The target is the toxin-antitoxin system YwqK family antitoxin from Streptomyces, possibly a single domain of it.

Target sequence (its residues carry no prefix): MKTRIEEDDCDFGDDMLVYHNGEPLTGEVVTRDAEGRMISLVHYVGGITSGPQTHWYADGSKKTEGTVMRGEAVGEWRSWHANGQLSEYTLFSQHGEYMRRQRWDKDGNLTVDKSYTA

Starting antibody Fv (heavy chain H: and light chain L:, each numbered sequentially): VH: QVQLVQSGAEVRKPGASVTVSCKTSGYTFEDHDLVWVRQAPGQGLEWMGVISLFLMISYFAQKFKGRVTLTRDTSTSTVFMELSSLRSDDTAIYYCARVSYIPVRGFDYEVFDFWGQGTLVTVSS VL: DIVMTQSPLSLPVTPGEAASISCRSSQSLVNKFGSDDLDWYLQKPGQSPQLLIYLVSRRFTGVPHRFSGSGSGTEFTLKISRVEAEDVGVYYCMQNHKLPTFGQGTKVEIK

Predicted complex (target, then binder):
């Protein structure tokens, strides 16, 4: 069972590693807004982002979610407008390479569609 | 008035690291991605990477992967580009630029509409 | 990566004459919406690049009408109908169809 750690209890070192109690952090880090609402949950391994990330609007609806492997985005990443419409879909390879990017406006119309692969 | 103001010139020895900042103003910081482009003396433009401030992720051109880190400080509306393991051929002017989407019939088109003034990084022994 | 090839690389012109710059891409730049993802930037001496033309032929805000762009697929052209002293600089084509890449640049100068 992984313990959730508050971002305010973390040290963000100049070496680009995140520390908790003097150790490179492994676990889940929670970020809150000024009113205590959870707006971010980020997984770390050895002080480096690795695993799921989820970000929320203040009302608890999802803003962004995806996966990082050793600091690089991998797999499917999704973001939503505040109204709940999908705003962006980005696909990364296992090696963190762009494969596709799509964007939609608040009415759900596709406005960007780029493919980076053949 | 949209402005991107970069930090001053830097001199480094091979093997060191350098950080260039890009302070933005005149717009909502998280609404636009920033790209980094460099230009070696007497040479053309080379795209290095992008930081997506909305998605909170970065992506780099293949030749820079492993050596470039892009970070941000939202409280100062500033993006930082760190280039490590410097070589003499990293001597260049480094630019940040704002990504914008221009509505066109039926889609949005991505352009780089505002550029910083450039930061000369000199790598010499 | 998409390779962008410009010609000529150096273009001395007499003021008032027309100038033409070619740009070729190693693959088609036509996007899903049927437009070509080709832009032109101008870098005046001692300055940062500035957007001149986007989507082949659309002039960015404030760009004089003497600048025009054309082309499709893999072949593109920037024309300056009558070159003025303020048009001196290096012109770059850039594709943003995939990861952005620039042409080598064409240096336009007054002879």
């Amino acid at each position: 069972m992984k313990t959730r750690i508050e971002e305010d209890d973390c040290d963000f070192g100049d070496d680009m590693l995140v520390y908790h109690n003097g150790e490179p952090l492994t676990g889940e880090v929670v970020t809150r807004d000024a009113e205590g609402r959870m707006i971010s949950l980020v997984h770390y391994v050895g002080g480096i982002t690795s695993g799921p990330q989820t970000h929320w609007y203040a009302d608890g609806s999802k803003k962004t979610e995806g996966t990082v492997m050793r600091g690089e985005a991998v797999g499917e990443w999704r973001s939503w407008h505040a109204n709940g419409q999908l705003s962006e879909y980005t696909l990364f390879s296992q090696h963190g390479e762009y494969m596709r990017r799509q964007r939609w406006d608040k009415d759900g119309n596709l406005t960007v569609d780029k493919s980076y692969t053949a | 008035q949209v402005q991107l103001v970069q930090s001053g010139a830097e001199v480094r020895k091979p093997g060191a690291s350098v950080t260039v900042s890009c302070k933005t103003s005149g717009y909502t910081f998280e609404d636009h991605d920033l790209v980094w482009v460099r230009q070696a003396p007497g040479q053309g433009l080379e795209w290095m990477g992008v930081i997506s401030l909305f998605l909170m992720i970065s992506y780099f051109a293949q030749k820079f992967k492993g050596r470039v880190t892009l970070t941000r400080d939202t409280s100062t509306s500033t993006v930082f580009m760190e280039l490590s393991s410097l070589r003499s051929d990293d001597t260049a002017i480094y630019y940040c630029a704002r990504v914008s989407y221009i509505p066109v019939r039926g889609f949005d088109y991505e352009v780089f509409d505002f550029w910083g003034q450039g930061t000369l990084v000199t790598v010499s022994s | 990566d998409i390779v962008m090839t410009q010609s000529p690389l150096s273009l001395p012109v007499t003021p008032g004459e027309a100038a033409s710059i070619s740009c070729r891409s190693s693959q088609s730049l036509v996007n899903k919406f049927g437009s070509d993802d080709l832009d032109w930037y101008l870098q005046k001496p001692g300055q940062s690049p500035q957007l001149l033309i986007y989507l082949v032929s659309r002039r960015f805000t404030g760009v004089p009408h003497r600048f025009s762009g054309s082309g499709s697929g893999t072949e593109f052209t920037l024309k300056i109908s009558r070159v003025e002293a303020e048009d001196v600089g290096v012109y770059y084509c850039m594709q943003n169809h995939k990861l952005p890449t620039f042409g080598q640049g064409t240096k336009v100068e007054i002879k």

Every statement about binding here comes from a prediction, and the structures, too, were computed rather than measured.

## Variant 1: H:F107L

The first substitution replaced an aromatic ring in CDR-H3 with a smaller, branched side chain. H:F107 had only grazed target T111. Predicted binding was about the same, and the starting design stayed in place.

Leucine made the same glancing contact. The ring probably contributed little that another hydrophobic group could not supply.

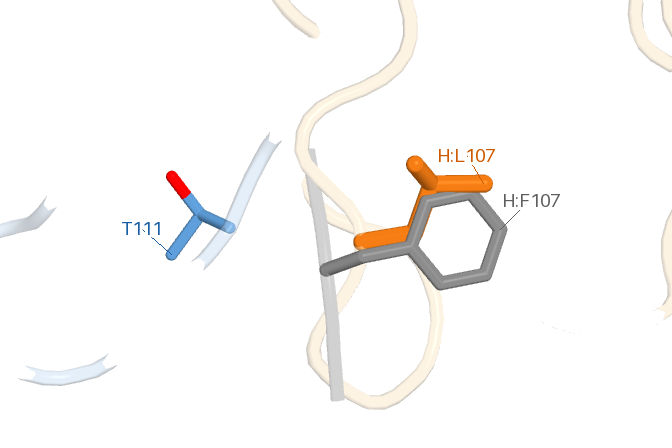
H:F107L beside target T111, with the old side chain in gray, the new one in orange and the target in blue. Here and below, any dashes link polar atoms that lie close in one sampled model; a bond that most other predictions lack is treated as absent in the text.

## Variant 2: L:H97F

In CDR-L3, L:H97 lay in marginal contact with target K114, and phenylalanine removed its polar ring nitrogens. Computed binding held steady, so the substitution was not kept.

The new ring also just brushed K114. Elsewhere, H:V50 came to rest against target Y98, while L:K98 lost its hydrogen bond to the backbone of target S115. These shifts may have offset each other, or neither may have mattered much.

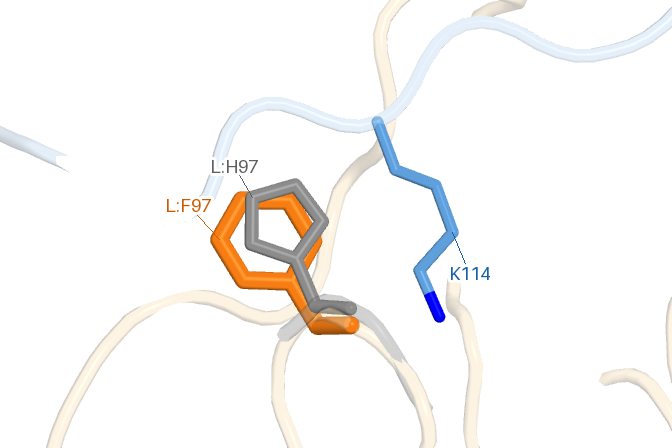
L:H97F with target K114.

## Variant 3: H:M56H

H:M56, in CDR-H2, lay against target H55, a strand residue. Exchanging its flexible chain for a histidine ring was predicted to strengthen binding, and this variant became the best design so far.

The histidine kept the same partner, and a salt bridge appeared between H:E30 in CDR-H1 and target K63. A flat ring may fit against the target's imidazole better than methionine does, although the new salt bridge could also account for the gain. A single substitution can alter contacts beyond its own position.

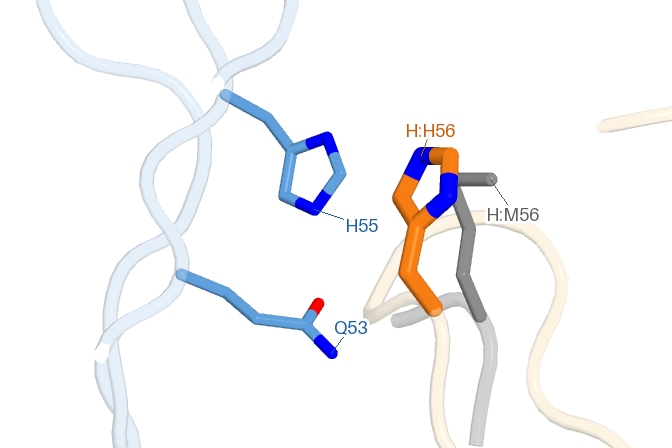
H:M56H with target Q53 and H55.

## Variant 4: H:F54S

In the design now carrying H:M56H, the CDR-H2 residue H:F54 leaned on target K63 and S79 and made a backbone hydrogen bond to T64. Cutting it down to serine left predicted binding essentially unchanged, and phenylalanine was retained.

Serine gave up the packing but preserved the hydrogen bond, which does not require a large side chain. The ring's contacts were apparently worth less than its size would suggest.

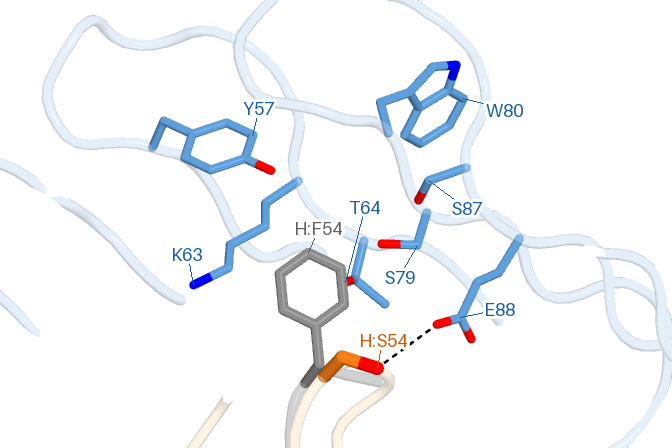
H:F54S among target residues including K63, T64 and S79.

## Variant 5: H:F54I

Isoleucine next took the place of the same phenylalanine, putting a branched hydrophobic group where the ring had met target K63 and S79. The predicted effect was neutral, and the substitution was set aside.

Like serine, isoleucine kept only the backbone hydrogen bond to target T64. With aromatic, small polar and aliphatic residues faring alike, this position seemed to contribute mainly through its backbone.

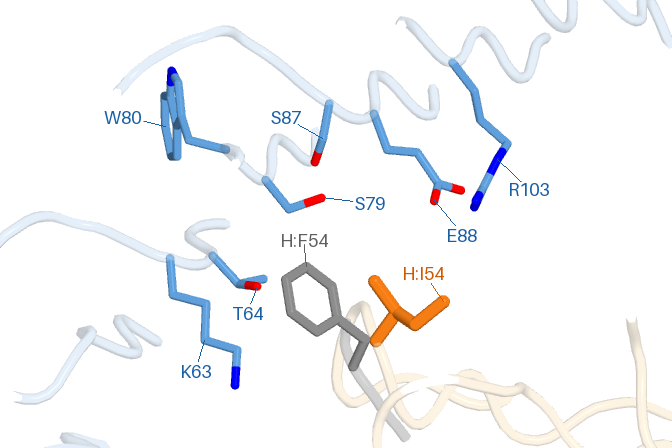
H:F54I with nearby target residues including K63, T64, S79 and E88.

## Variant 6: H:L55M

The neighboring CDR-H2 residue, H:L55, sat loosely among target T64, W77, S79, E88 and T90. With methionine in its place, computed binding went up. The best design so far now carried H:L55M + H:M56H.

Methionine settled against target W77, R78, S79 and E88, turning faint contacts into real packing. Its longer, unbranched chain probably followed the surface of these strands more closely than leucine could. Charged residues can take part in such packing through the carbon portions of their side chains.

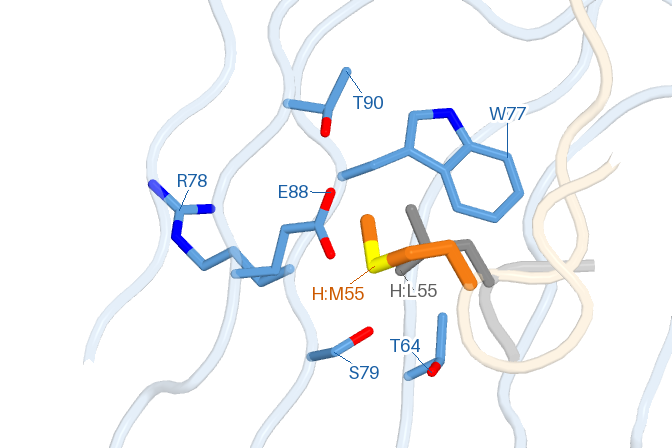
H:L55M with target T64, W77, R78, S79, E88 and T90.

## Variant 7: L:S35D

This substitution put a negative charge in CDR-L1, where L:S35 had no lasting contact with the target. It was expected neither to enhance nor to reduce affinity and was not carried forward.

Aspartate found no steady partner either, which likely explains why the added charge made no difference.

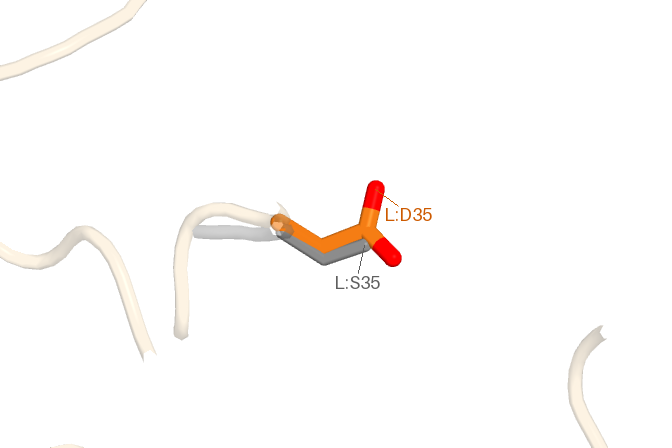
L:S35D, with no target residue near enough to be drawn.

## Variant 8: H:G106V

H:G106 in CDR-H3 lightly touched target L110. Valine added bulk and restricted the backbone, yet predicted binding stayed level and glycine remained.

Valine only skimmed target L110 and T111, while L:F33 lost its packing against target D113. Extra hydrophobic surface generally helps when it becomes buried, and little of it seemed to be buried here.

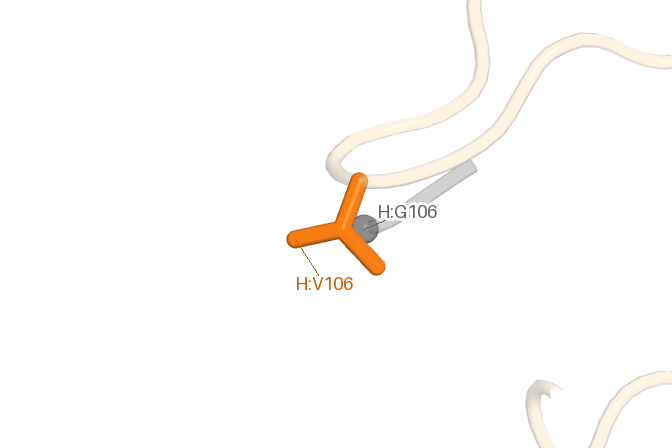
H:G106V, with no target residue within drawing distance.

## Variant 9: H:E30D + H:Y59R + H:Y101H

Each heavy-chain CDR received a substitution. In CDR-H1, H:E30 had formed the salt bridge with target K63. In CDR-H2, H:Y59 had rested on target F92, E97 and Y98. In CDR-H3, H:Y101 had hydrogen-bonded to target R101 and lain against R103 and V112. Together the substitutions were predicted to weaken binding, and none was kept.

H:D30 preserved the salt bridge, but H:R59 retained only target Y98 and H:H101 only target R103. Framework residue H:K65 gained a hydrogen bond to the backbone of target H95. The lost tyrosine contacts are the likeliest cause of the decline, though the combined variant cannot show which substitution was responsible.

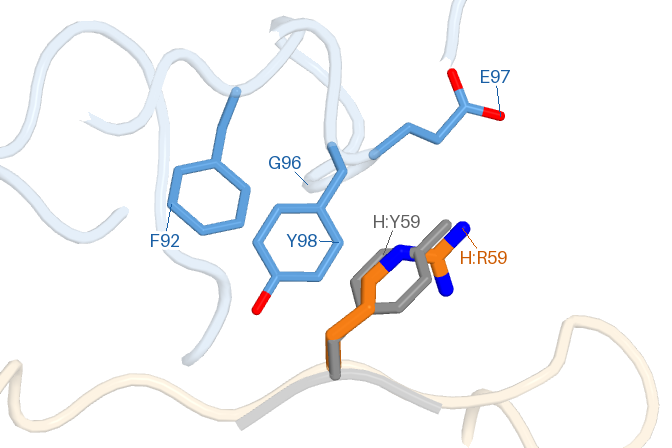
H:Y59R with target F92, G96, E97 and Y98.

## Variant 10: H:H56E

Glutamate replaced the CDR-H2 histidine that lay against target H55. Predicted binding was weaker than for the best design so far, so histidine stayed.

Glutamate still reached target H55, and the contacts alone do not explain the result. One plausible reading is that a flexible, charged side chain is costly to pull out of water and offers no flat face to the target's ring.

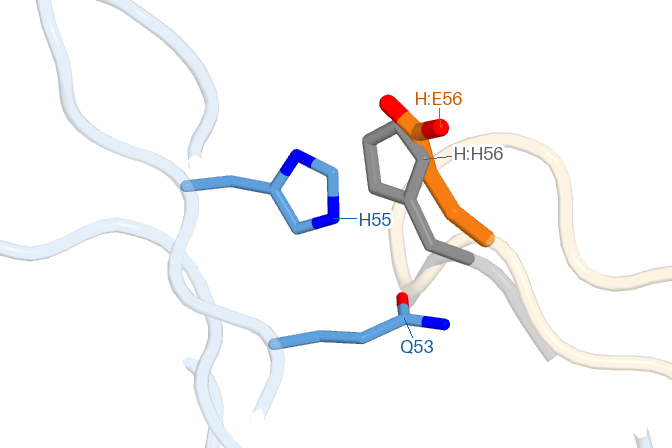
H:H56E with target Q53 and H55.

## Variant 11: H:M55T + H:Y59F + H:F107Y

Before these substitutions, H:M55 had fitted against target W77, R78, S79 and E88, H:Y59 had covered target F92, E97 and Y98, and H:F107 had grazed target T111. Computed binding showed no clear change, and the set was not adopted.

Threonine kept only E88, H:F59 kept only Y98, and H:Y107 still barely reached T111. H:D108 also lost a hydrogen bond to T111, and L:F33 its packing on target D113. In return, H:K65 formed a salt bridge with target E72 and a hydrogen bond to the backbone of G96, while L:K98 gained a backbone hydrogen bond to target K114. Gains may have balanced losses, so the outcome does not show that each substitution would be harmless alone.

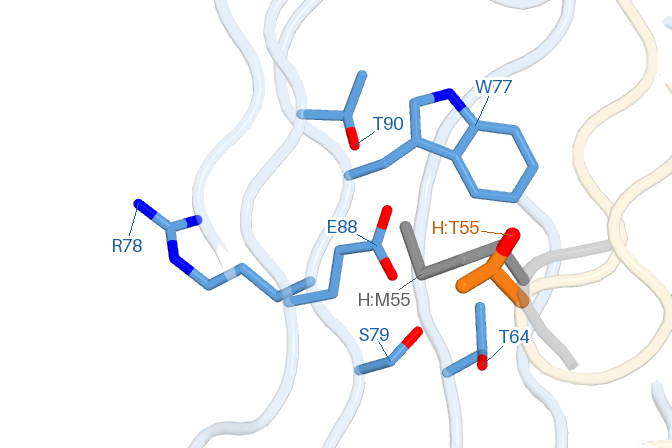
H:M55T with target T64, W77, R78, S79, E88 and T90.

## Variant 12: H:D108T

H:D108 in CDR-H3 held the target strand at T111 through backbone-to-backbone pairing, further hydrogen bonding and packing. The predicted effect of threonine was negative, and aspartate was retained.

Only the backbone pairing survived. H:Y101 also lost its hydrogen bond to target R101 and its packing on V112, and framework residue H:T69 came away from target M16. A new salt bridge from H:E110 to target R103 evidently did not compensate. Aspartate may both grip T111 and help position the rest of the loop.

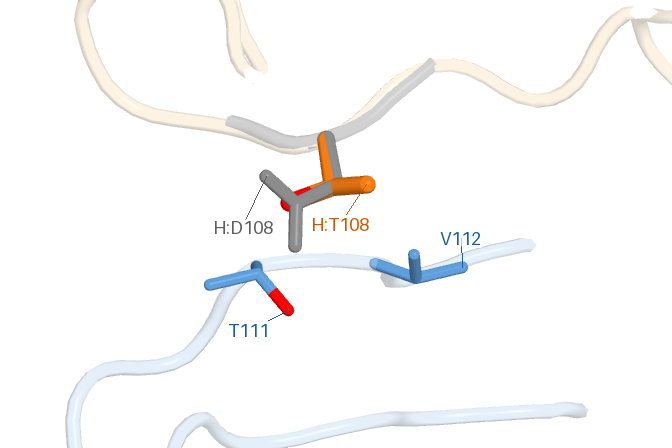
H:D108T with target T111 and V112.

## Variant 13: H:H56Y

Tyrosine brought a larger ring to the CDR-H2 position facing target H55. Expected affinity was comparable to that with histidine, which remained in the best design so far.

Tyrosine kept the contact with target H55 and extended to T64, without evident benefit. Histidine had outperformed methionine and glutamate in the predictions, and tyrosine matched it, suggesting that an aromatic ring was the useful feature.

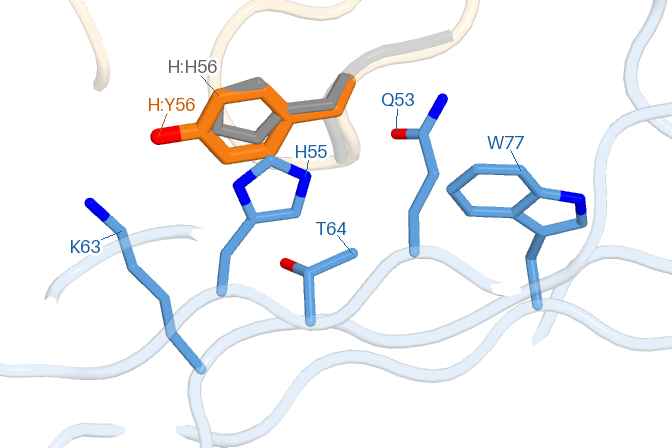
H:H56Y among target residues including Q53, H55 and T64.

## Variant 14: L:N96Y

L:N96 in CDR-L3 had hydrogen-bonded to target K114 through both backbone and side chain. Substituting tyrosine made no appreciable difference to predicted binding, and asparagine stayed.

Only the backbone bond remained, and L:K98 lost its packing against target Y116. Meanwhile, H:E110 formed a salt bridge with K114. The target lysine had found another partner, which may have covered the losses.

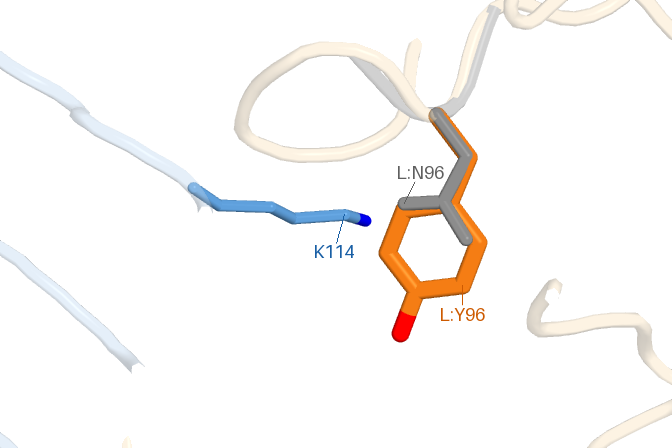
L:N96Y with target K114.

## Variant 15: H:S52R + H:F54R + H:S58T

All of these substitutions fell in CDR-H2. Neither serine had a stable target contact, while H:F54 lay against target K63 and S79 and made its backbone hydrogen bond to T64. The combination was expected to enhance affinity and was carried forward.

H:R52 now hydrogen-bonded to target Y98 and lay along R101. H:R54 kept the T64 bond and the packing on K63 but left S79, and H:T58 made no steady contact. Target E97 gained a hydrogen bond from H:Y59 and a salt bridge from H:K65.

The gain came even though H:R52 sat near the like charge of R101, and H:R54 near that of K63. Given the earlier tolerance at H:54, the reach of H:R52 and the new bonds to E97 are plausible explanations, but none of these substitutions was tested alone.

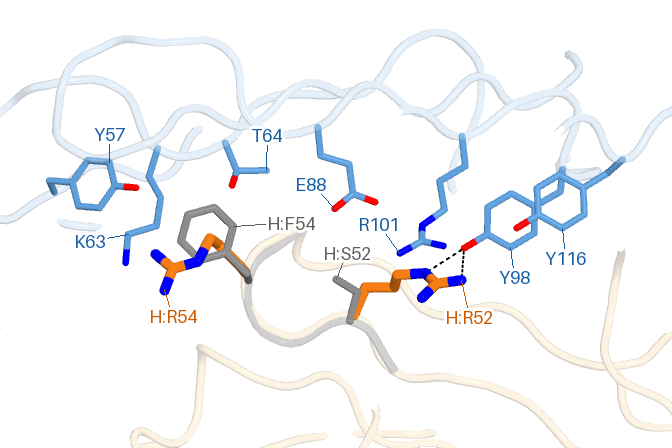
H:S52R + H:F54R among target residues including K63, T64, Y98 and R101.

## The final design

Variant 15 was the best design overall, carrying H:S52R + H:F54R + H:L55M + H:M56H + H:S58T. Every retained substitution lay in CDR-H2. Its predicted binding was far stronger than that of the starting design, and its interface was modelled with confidence.

Final sequence: VH: QVQLVQSGAEVRKPGASVTVSCKTSGYTFEDHDLVWVRQAPGQGLEWMGVIRLRMHITYFAQKFKGRVTLTRDTSTSTVFMELSSLRSDDTAIYYCARVSYIPVRGFDYEVFDFWGQGTLVTVSS VL: DIVMTQSPLSLPVTPGEAASISCRSSQSLVNKFGSDDLDWYLQKPGQSPQLLIYLVSRRFTGVPHRFSGSGSGTEFTLKISRVEAEDVGVYYCMQNHKLPTFGQGTKVEIK

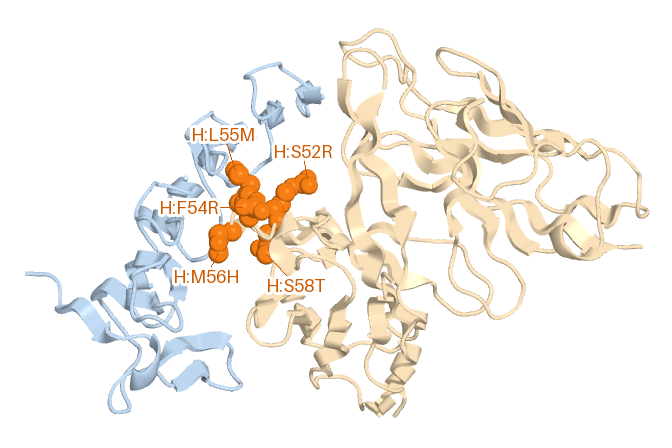
The final complex, with the target in pale blue, the binder in pale orange and side chains that differ from the start as orange spheres.

## What this target wants from a binder

The predictions favor a CDR-H2 that fits closely against the target's strands. That means methionine rather than leucine at H:55, against target W77, R78, S79 and E88, and a histidine or tyrosine ring at H:56, against target H55. H:54 accepts varied side chains, all of which kept the backbone bond to target T64. Arginine at H:52, reaching target Y98, is favored in the company of H:R54 and H:T58.

In CDR-H3, the predictions favor aspartate at H:108 for holding target T111. Tyrosines at H:59 and H:101 also appear worth keeping, though that evidence comes from combined substitutions. The modelled interface further rests on salt bridges from H:E30, H:K65, H:E110 and L:K32 to target K63, E97, R101 and D113, respectively, and on hydrophobic packing by H:I57, L:F33 and L:L99. None of these was varied alone.

The substitutions to avoid, according to the predictions, are H:H56E, H:D108T and the combination H:E30D + H:Y59R + H:Y101H. Little is expected from substitutions that leave a side chain at the fringe of the interface, as those at H:106, H:107, L:35 and L:97 did.